Antibody mutations against the ribosomal protease Prp

Prp is a cysteine protease of Bacillota bacteria that trims a protein of the large ribosomal subunit. The site studied here was a helical surface bordered by a strand and loops, and the binder was an antibody Fv.

Target sequence: MIEIILYKRVAGNVGFCVSGHAGFEETGKDIVCASVSVLAINTVNAIKSFTDDRFSLQYDEDGKIDMMMKATLSPTSQVLLDTFELGMTSIYEEYGHDYINIKIEEV

Starting Fv: VH: EVQLVESGGGLVQPGGSLRLSCAASGFTFSDSYMSWVRQAPGKGLEWVSLILSGGTTFYADSVKGRFIISRDNSKNTLYLQMNSLRAEDTAVYYCARFIMPYGFIVWGQGTTVTVSS VL: DIQLTQSPSFLSASVGDRVTITCRASQGIGFNLAWYQQKPGKAPKLLIYGADLLRSGVPSRFSGSGSGTEFKLTISSLQPEDFATYYCQQGYFFGPFTFGQGTRLEIK

Co-folded model of the target and the binder:
């Protein structure tokens, strides 16, 4: 099961955590795991490339990606995080609850 | 302790075939992405192939159609079937665990393949 | 395929020196760059990923920087165990993955 946490404040998305503990996988699910990871990594890279916004970032050797914005977000970071949520929701709707769990945490 | 141990290397003539194995331990192999990376004598590193946890495969252009990566999750073993071997395939072949965004985080010690007449 | 060119290909330095190795990509790769250390007769070891992130257990004298097409690996105070060949690598999505040609770092 791939676990996705969206960190939110009143104004919207401020970060995310992605982790996956997939058991024995079929080809369809291995693509889902990889797609989630790629979207998470790309979102971090886009915030680094296109903004000066500060954030915390942790990766572990099991593939967990945990990112949280530290201060008021630029409009660009807000769009990028909203785009991440859109991507995760789209993958969830395509593959359903067999593979992905999405949670929201107020922070 | 995480370990990757390659085997099956040896001397083979051009046009021949060889099958490499990589025994994995110390991690959940069925959740892993696995890869082969090779290094010709005195040369740099060259990526060969990647297999995802569910069996989706990717290959370098230099080996497409000749090499087949596969896995047996019940035996914690990665394979590389090498067909139509050429002299330029002579290298040490490393088994490696791939993890996004890290890259090739765990490597075996390699097995040597020599392709010559 | 994206080509990675390292400079210099060979470097002689003394213990305590600050050393910088450059990796240049043939097109923009964002932050998708890793650095590996390889000692003779041994498998490579991952040092840095995502251009500037240290792998757990790698000494803090190692650092990475850069984005786009130019990246650097820096060793702030060279130690005896740092004499090795260093490789950069790109393609952390699904490949094709490519490595730089390597930089051999030797003791002066």
């Amino acid at each position: 099961m791939i676990e996705i946490i969206l960190y939110k404040r009143v104004a919207g998305n401020v970060g995310f955590c992605v982790s996956g503990h997939a058991g024995f996988e079929e080809t369809g699910k291995d693509i889902v795991c990889a797609s989630v990871s790629v979207l998470a990594i790309n979102t971090v890279n886009a915030i680094k490339s296109f903004t000066d916004d500060r954030f915390s970032l942790q990766y572990d050797e099991d593939g967990k990606i945990d990112m949280m914005m530290k201060a008021t977000l630029s409009p660009t970071s807000q769009v990028l995080l909203d785009t991440f949520e859109l991507g995760m929701t789209s993958i969830y709707e395509e593959y359903g609850h067999d593979y992905i769990n999405i949670k929201i945490e107020e922070v | 302790e995480v370990q990757l141990v390659e085997s099956g290397g040896g001397l083979v003539q051009p046009g021949g075939s060889l099958r490499l194995s990589c025994a994995a331990s110390g991690f959940t192999f069925s959740d892993s992405y696995m890869s082969w990376v090779r290094q010709a004598p005195g040369k740099g590193l060259e990526w060969v192939s990647l297999i995802l946890s569910g069996g989706t495969t990717f290959y370098a252009d230099s080996v497409k159609g000749r090499f087949i990566i596969s896995r047996d999750n019940s035996k914690n073993t990665l394979y590389l079937q090498m067909n139509s071997l050429r002299a330029e395939d002579t290298a040490v072949y490393y088994c490696a665990r791939f993890i996004m965004p890290y890259g090739f985080i765990v490597w075996g010690q390699g097995t040597t393949v020599t392709v010559s007449s | 395929d994206i080509q990675l060119t390292q400079s210099p290909s060979f470097l002689s330095a003394s213990v305590g020196d600050r050393v910088t190795i450059t990796c240049r990509a043939s097109q923009g790769i964002g932050f998708n760059l890793a650095w590996y250390q390889q000692k003779p007769g041994k498998a490579p070891k991952l040092l840095i990923y995502g251009a500037d992130l240290l792998r757990s257990g790698v000494p803090s004298r190692f650092s990475g920087s850069g984005s786009g097409t130019e990246f650097k690996l820096t060793i702030s105070s060279l130690q005896p165990e740092d004499f090795a060949t260093y490789y950069c690598q790109q393609g952390y999505f699904f490949g094709p993955f490519t490595f730089g040609q390597g930089t051999r770092l030797e003791i002066k």

Nothing was tested at the bench, so every structure and change in binding is a computed prediction. Numbering is sequential along each chain. Antibody residues carry VH or VL, and unprefixed residues belong to Prp.

At the start, VH CDR2 lay against T27 and D30, both CDR3 loops covered the helical stretch from A34 to I41, and VH CDR3 and VL CDR2 reached the Y59 and E61 region. Each design was made from, and compared with, the best so far, called the template.

Design 1, VH M100→I + VL F93→I, was predicted to bind far worse. The methionine had rested on S37, V38 and I41, and the phenylalanine on V38. Shorter, branched isoleucines may have fitted this helix poorly, but the variant had no reliable pose to show it.

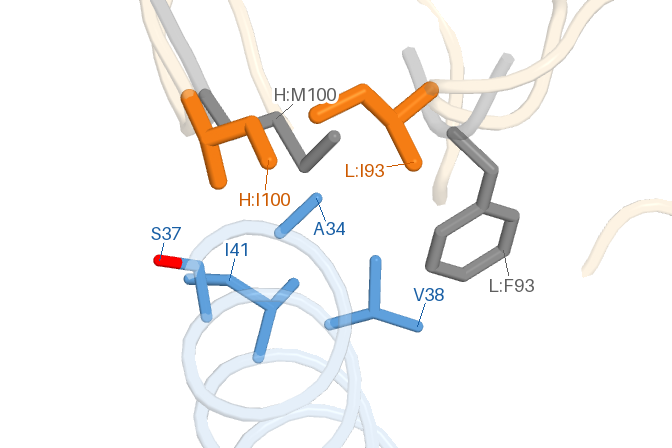
VH M100→I + VL F93→I near A34, S37, V38 and I41, with old side chains gray, new ones orange and target residues blue. In every panel, a dashed line is a polar contact in that particular model; the discussion ignores those that don't recur across predictions.

With VH T56→I + VL N32→V, design 2, computed binding went down sharply. The threonine had hydrogen-bonded to D30 and the asparagine to N45. Neither replacement has a polar side chain to do that, a plausible cost, though the new placement was uncertain.

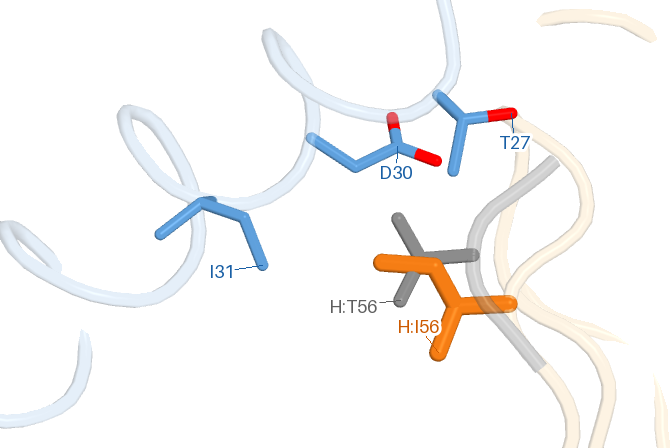
VH T56→I beside T27, D30 and I31.

Design 3 combined VH Y102→F + VL D52→N and came out far behind in the prediction, without a dependable pose. The tyrosine had hydrogen-bonded to the backbone from Y59 to E61, and the aspartate had formed a salt bridge with K48. Losing the hydrogen-bonding group, the charge or both could have been responsible.

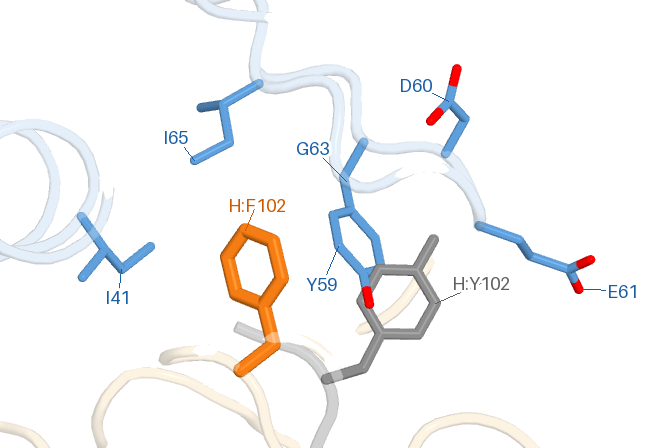
VH Y102→F near Y59, D60 and E61.

VL Y92→R + VL F93→Y, design 4, left predicted affinity about the same. The arginine found no stable partner where the old tyrosine had touched I41 and hydrogen-bonded to N45, while VL Y93 kept an aromatic ring on V38. The contacts at VL 92 therefore looked dispensable in this pairing. The template stayed.

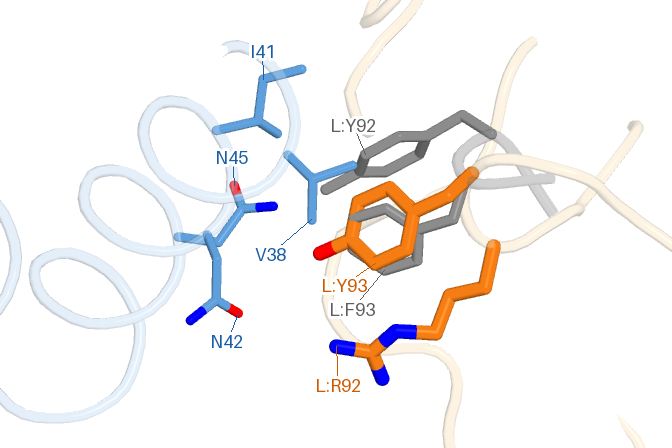
VL Y92→R + VL F93→Y near V38, I41 and N45.

In design 5, VH Y33→R + VH L52→P, predicted affinity decreased greatly. The tyrosine had contacted A34 and its backbone, and the leucine had covered D30 and I31. No trustworthy pose emerged, but a charge beside A34 or a proline distorting CDR2 might each have disturbed the fit.

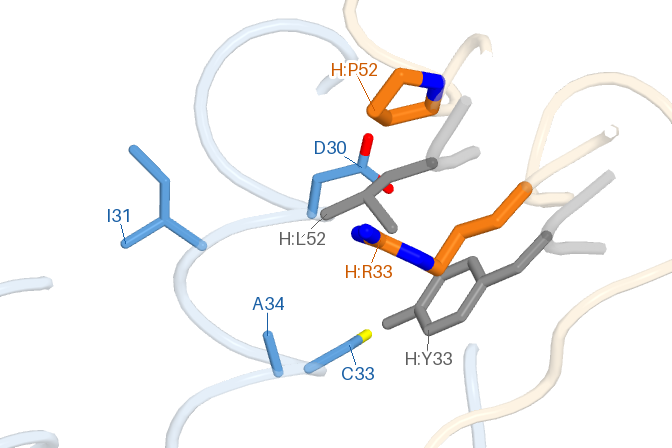
VH Y33→R + VH L52→P near D30, I31, C33 and A34.

VL F93→M alone, design 6, was expected to hurt binding, and its pose was uncertain. Methionine is hydrophobic but flexible. Taken with the isoleucine and tyrosine variants, this suggested that V38 was better served by a flat ring.

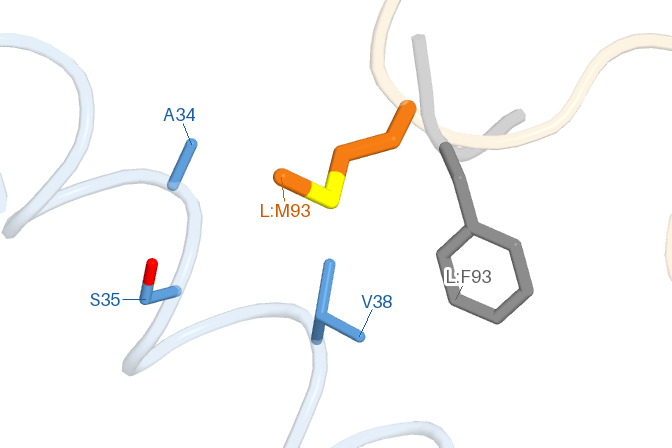
VL F93→M near A34, S35 and V38.

Design 7, VH S53→N + VH P101→A, was predicted to bind better. Serine had only grazed E25 and D30, whereas the longer asparagine hydrogen-bonded to the F24 backbone. Alanine kept the proline's contact with I41 but not Y59. Nearby, VH M100 shifted from S37 toward A34, VL F93 reached I41, and VH Y33 lost its hold on A34. The new bond or a freer CDR3 could explain the gain, and both mutations entered the template.

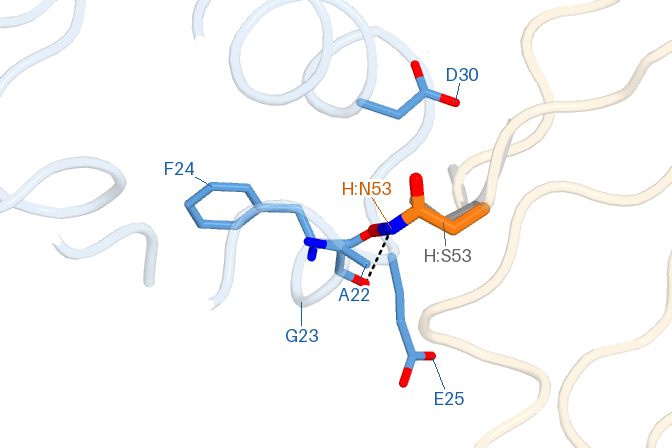
VH S53→N near F24, E25 and D30.

For design 8, VH Y33→N + VL D52→N, computed binding fell steeply and no pose was convincing. In the template the tyrosine barely reached Prp, while the aspartate still paired with K48. This second setback involving VL D52→N cast suspicion on losing the salt bridge, although that mutation was not isolated.

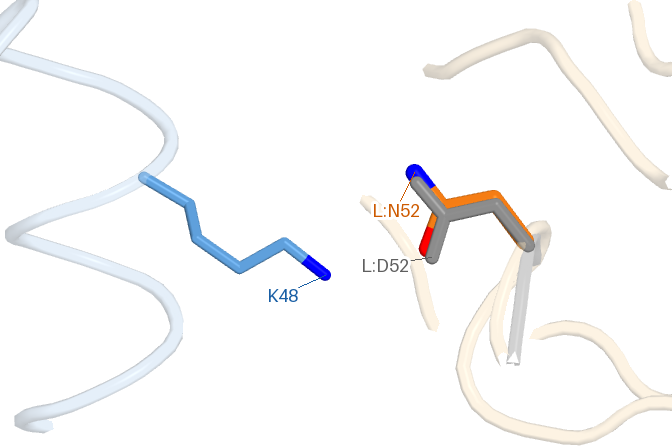
VL D52→N beside K48.

Design 9, VL G50→D + VL Y92→D, finished far behind in the prediction. The glycine had sat at the edge of K48 and the tyrosine against I41. With no firm pose, one could only suspect crowding at VL 50 or the cost of burying an acid against isoleucine.

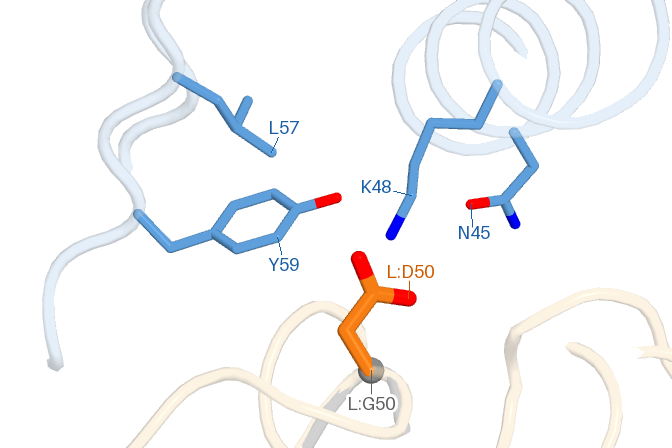
VL G50→D laid onto the earlier design's pose, near N45, K48 and Y59.

With VH Y102→N, design 10, predicted affinity increased. By then the tyrosine was only packing along Y59, D60 and E61. Asparagine instead hydrogen-bonded to the Y59 backbone, while VH A101 gained contact with Y59 and VL F31 with N45. A compact amide apparently suited this strand better than a bulky ring, and the design became the template.

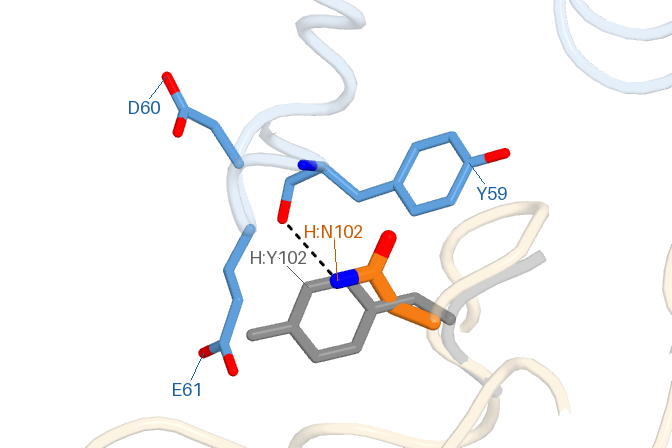
VH Y102→N beside Y59, D60 and E61.

Design 11, VH S30→A + VL Y49→I, was predicted to bind much worse. VH 30 stayed marginal to E25, and the framework isoleucine still touched Y59, as the tyrosine had. VH N102 lost its backbone bond, however, while VH R97 gained one to E61. That small rearrangement did not fully explain so large a drop.

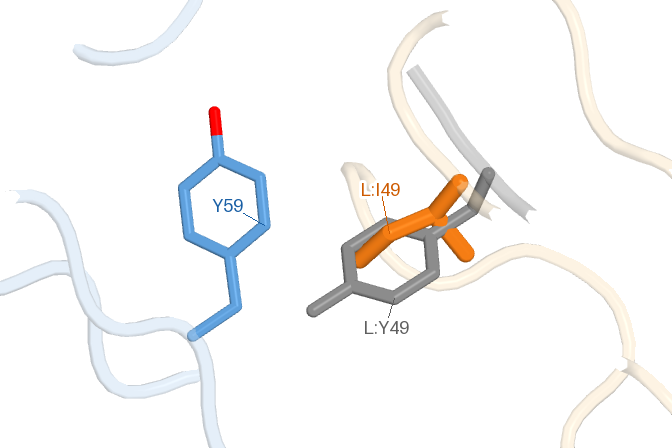
VL Y49→I beside Y59.

VH D31→S + VH I99→D, design 12, sent computed binding far down and left the pose unresolved. VH D31 had leaned on H21, and VH I99 on E61. An aspartate so near that glutamate would probably be repelled, though the serine may also have contributed.

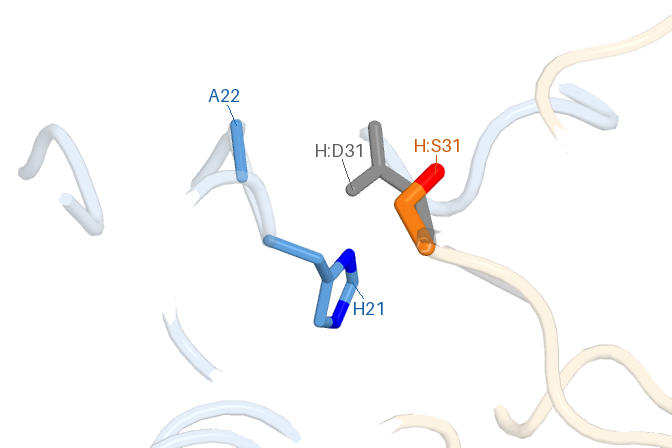
VH D31→S laid onto the earlier design's pose, near H21 and A22.

Design 13, VH G54→Y + VH R97→G, was expected to hurt considerably. The glycine backbone had hydrogen-bonded to T27 and D30, a close approach likely to leave little room for a ring. The arginine had formed a salt bridge with D62. Without a credible pose, the two losses could not be weighed.

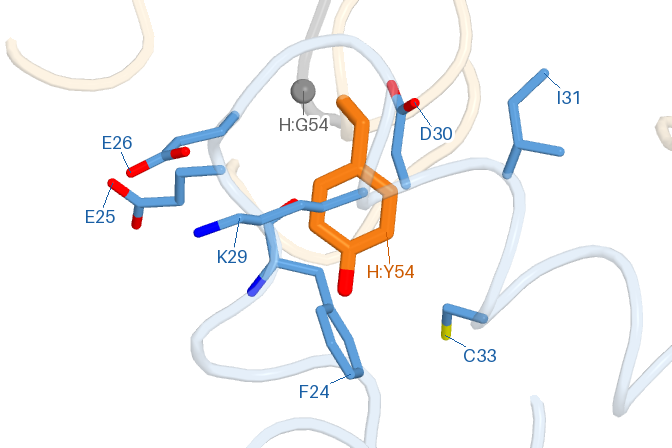
VH G54→Y laid onto the earlier design's pose, near F24, E25, E26 and D30.

After VL R55→S, design 14, predicted affinity decreased markedly. Arginine had made a salt bridge with E61, whereas the short, neutral serine held no lasting contact. The bond from VH N102 to Y59 also vanished, and gains at A34, I31 and the E61 backbone did not compensate. The charge pair seemed to anchor this side of the interface.

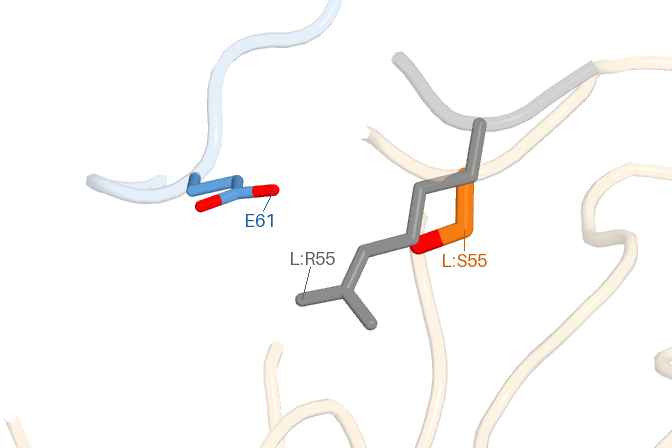
VL R55→S beside E61.

Design 15, VH N53→H + VH I99→V, came out ahead in the prediction. Histidine traded the F24 hydrogen bond for packing against D30 and C33, and the smaller valine stayed on E61. VH R97 also bonded to the E61 backbone, and VL F94 reached V38. The Fv may have settled more snugly, and both mutations were carried forward.

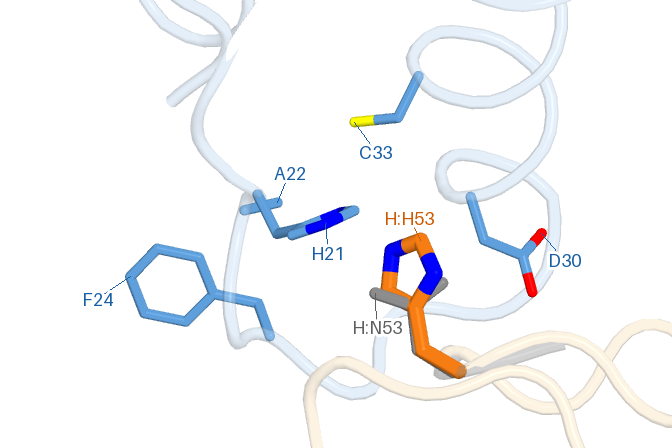
VH N53→H near F24, D30 and C33.

With VH G54→V + VL Y49→N, design 16, computed binding went down heavily and the placement became unreliable. Valine may have crowded the backbone bonds to T27 and D30, while asparagine offered less surface for Y59 than tyrosine had. Both positions had featured in earlier losses, always alongside another mutation.

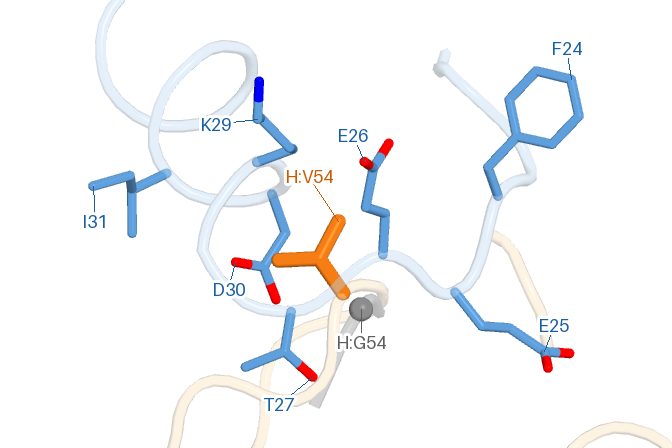
VH G54→V laid onto the earlier design's pose, near E25, T27 and D30.

The reversion VH H53→N, design 17, made little difference to predicted binding. Asparagine only brushed F24 and D30, giving up the histidine's packing, and VH V99 slipped off E61. This hinted that the gain in design 15 owed more to the valine than to the histidine. The template was kept.

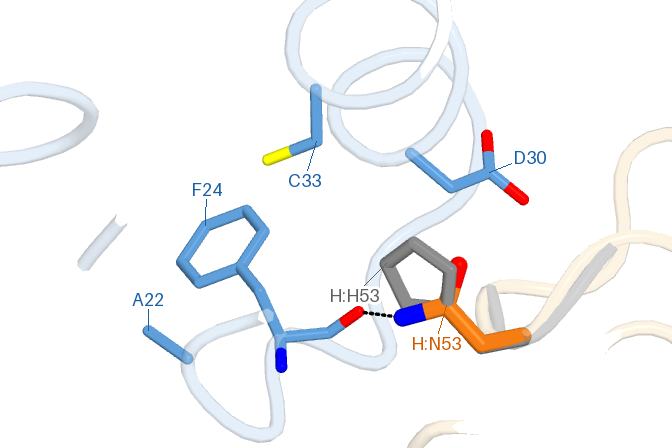
VH H53→N near F24, D30 and C33.

Design 18, VH Y33→V, was predicted to bind far worse. The tyrosine had scarcely touched A34, and valine made no persistent contact. Yet VL F93 lost I41 and VL F94 lost V38, suggesting that the ring had supported neighboring loops.

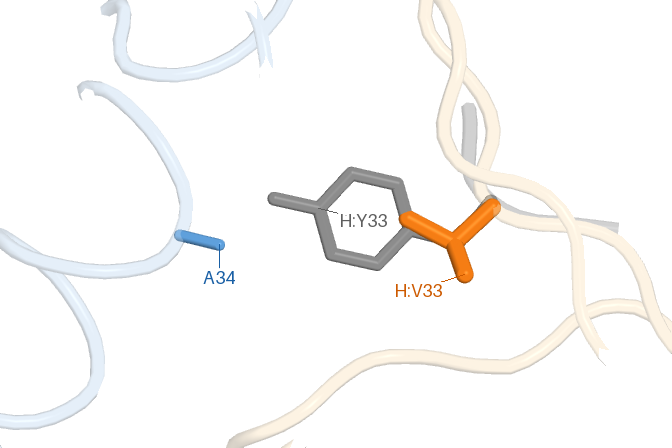
VH Y33→V beside A34.

The best overall was design 15, which carried VH S53→H + VH I99→V + VH P101→A + VH Y102→N relative to the start. It had a confidently modelled interface and was predicted to bind far better than the starting Fv.

Final Fv: VH: EVQLVESGGGLVQPGGSLRLSCAASGFTFSDSYMSWVRQAPGKGLEWVSLILHGGTTFYADSVKGRFIISRDNSKNTLYLQMNSLRAEDTAVYYCARFVMANGFIVWGQGTTVTVSS VL: DIQLTQSPSFLSASVGDRVTITCRASQGIGFNLAWYQQKPGKAPKLLIYGADLLRSGVPSRFSGSGSGTEFKLTISSLQPEDFATYYCQQGYFFGPFTFGQGTRLEIK

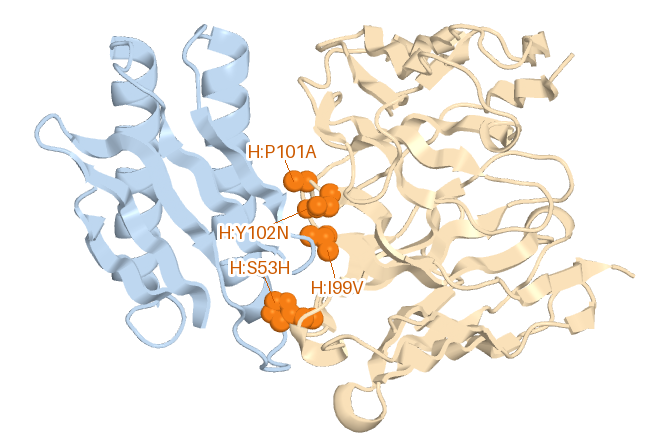
The whole final complex, with Prp pale blue, the Fv pale orange and side chains that differ from the start as orange spheres.

Against Prp, the predictions favored hydrophobic cover for A34, V38 and I41, supplied by VH M100, VH A101, an aromatic VL 93 and VL F94, with tyrosine kept at VH 33. Around T27 and D30 they favored a close backbone approach through VH G54 and VH G55, with a hydroxyl at VH 56, while VH 53 accepted histidine or asparagine. Along Y59 and E61 they favored a small amide at VH 102, a compact hydrophobe at VH 99, tyrosine at VL 49 and arginine at VL 55.

The clearest things to avoid were losing the charge at VL 55, shrinking VH Y33 and replacing the ring at VL 93 with a nonaromatic side chain. Paired mutations argued more tentatively against bulk at VH 54, an acid at VH 99 and breaking the salt bridge between VL D52 and K48.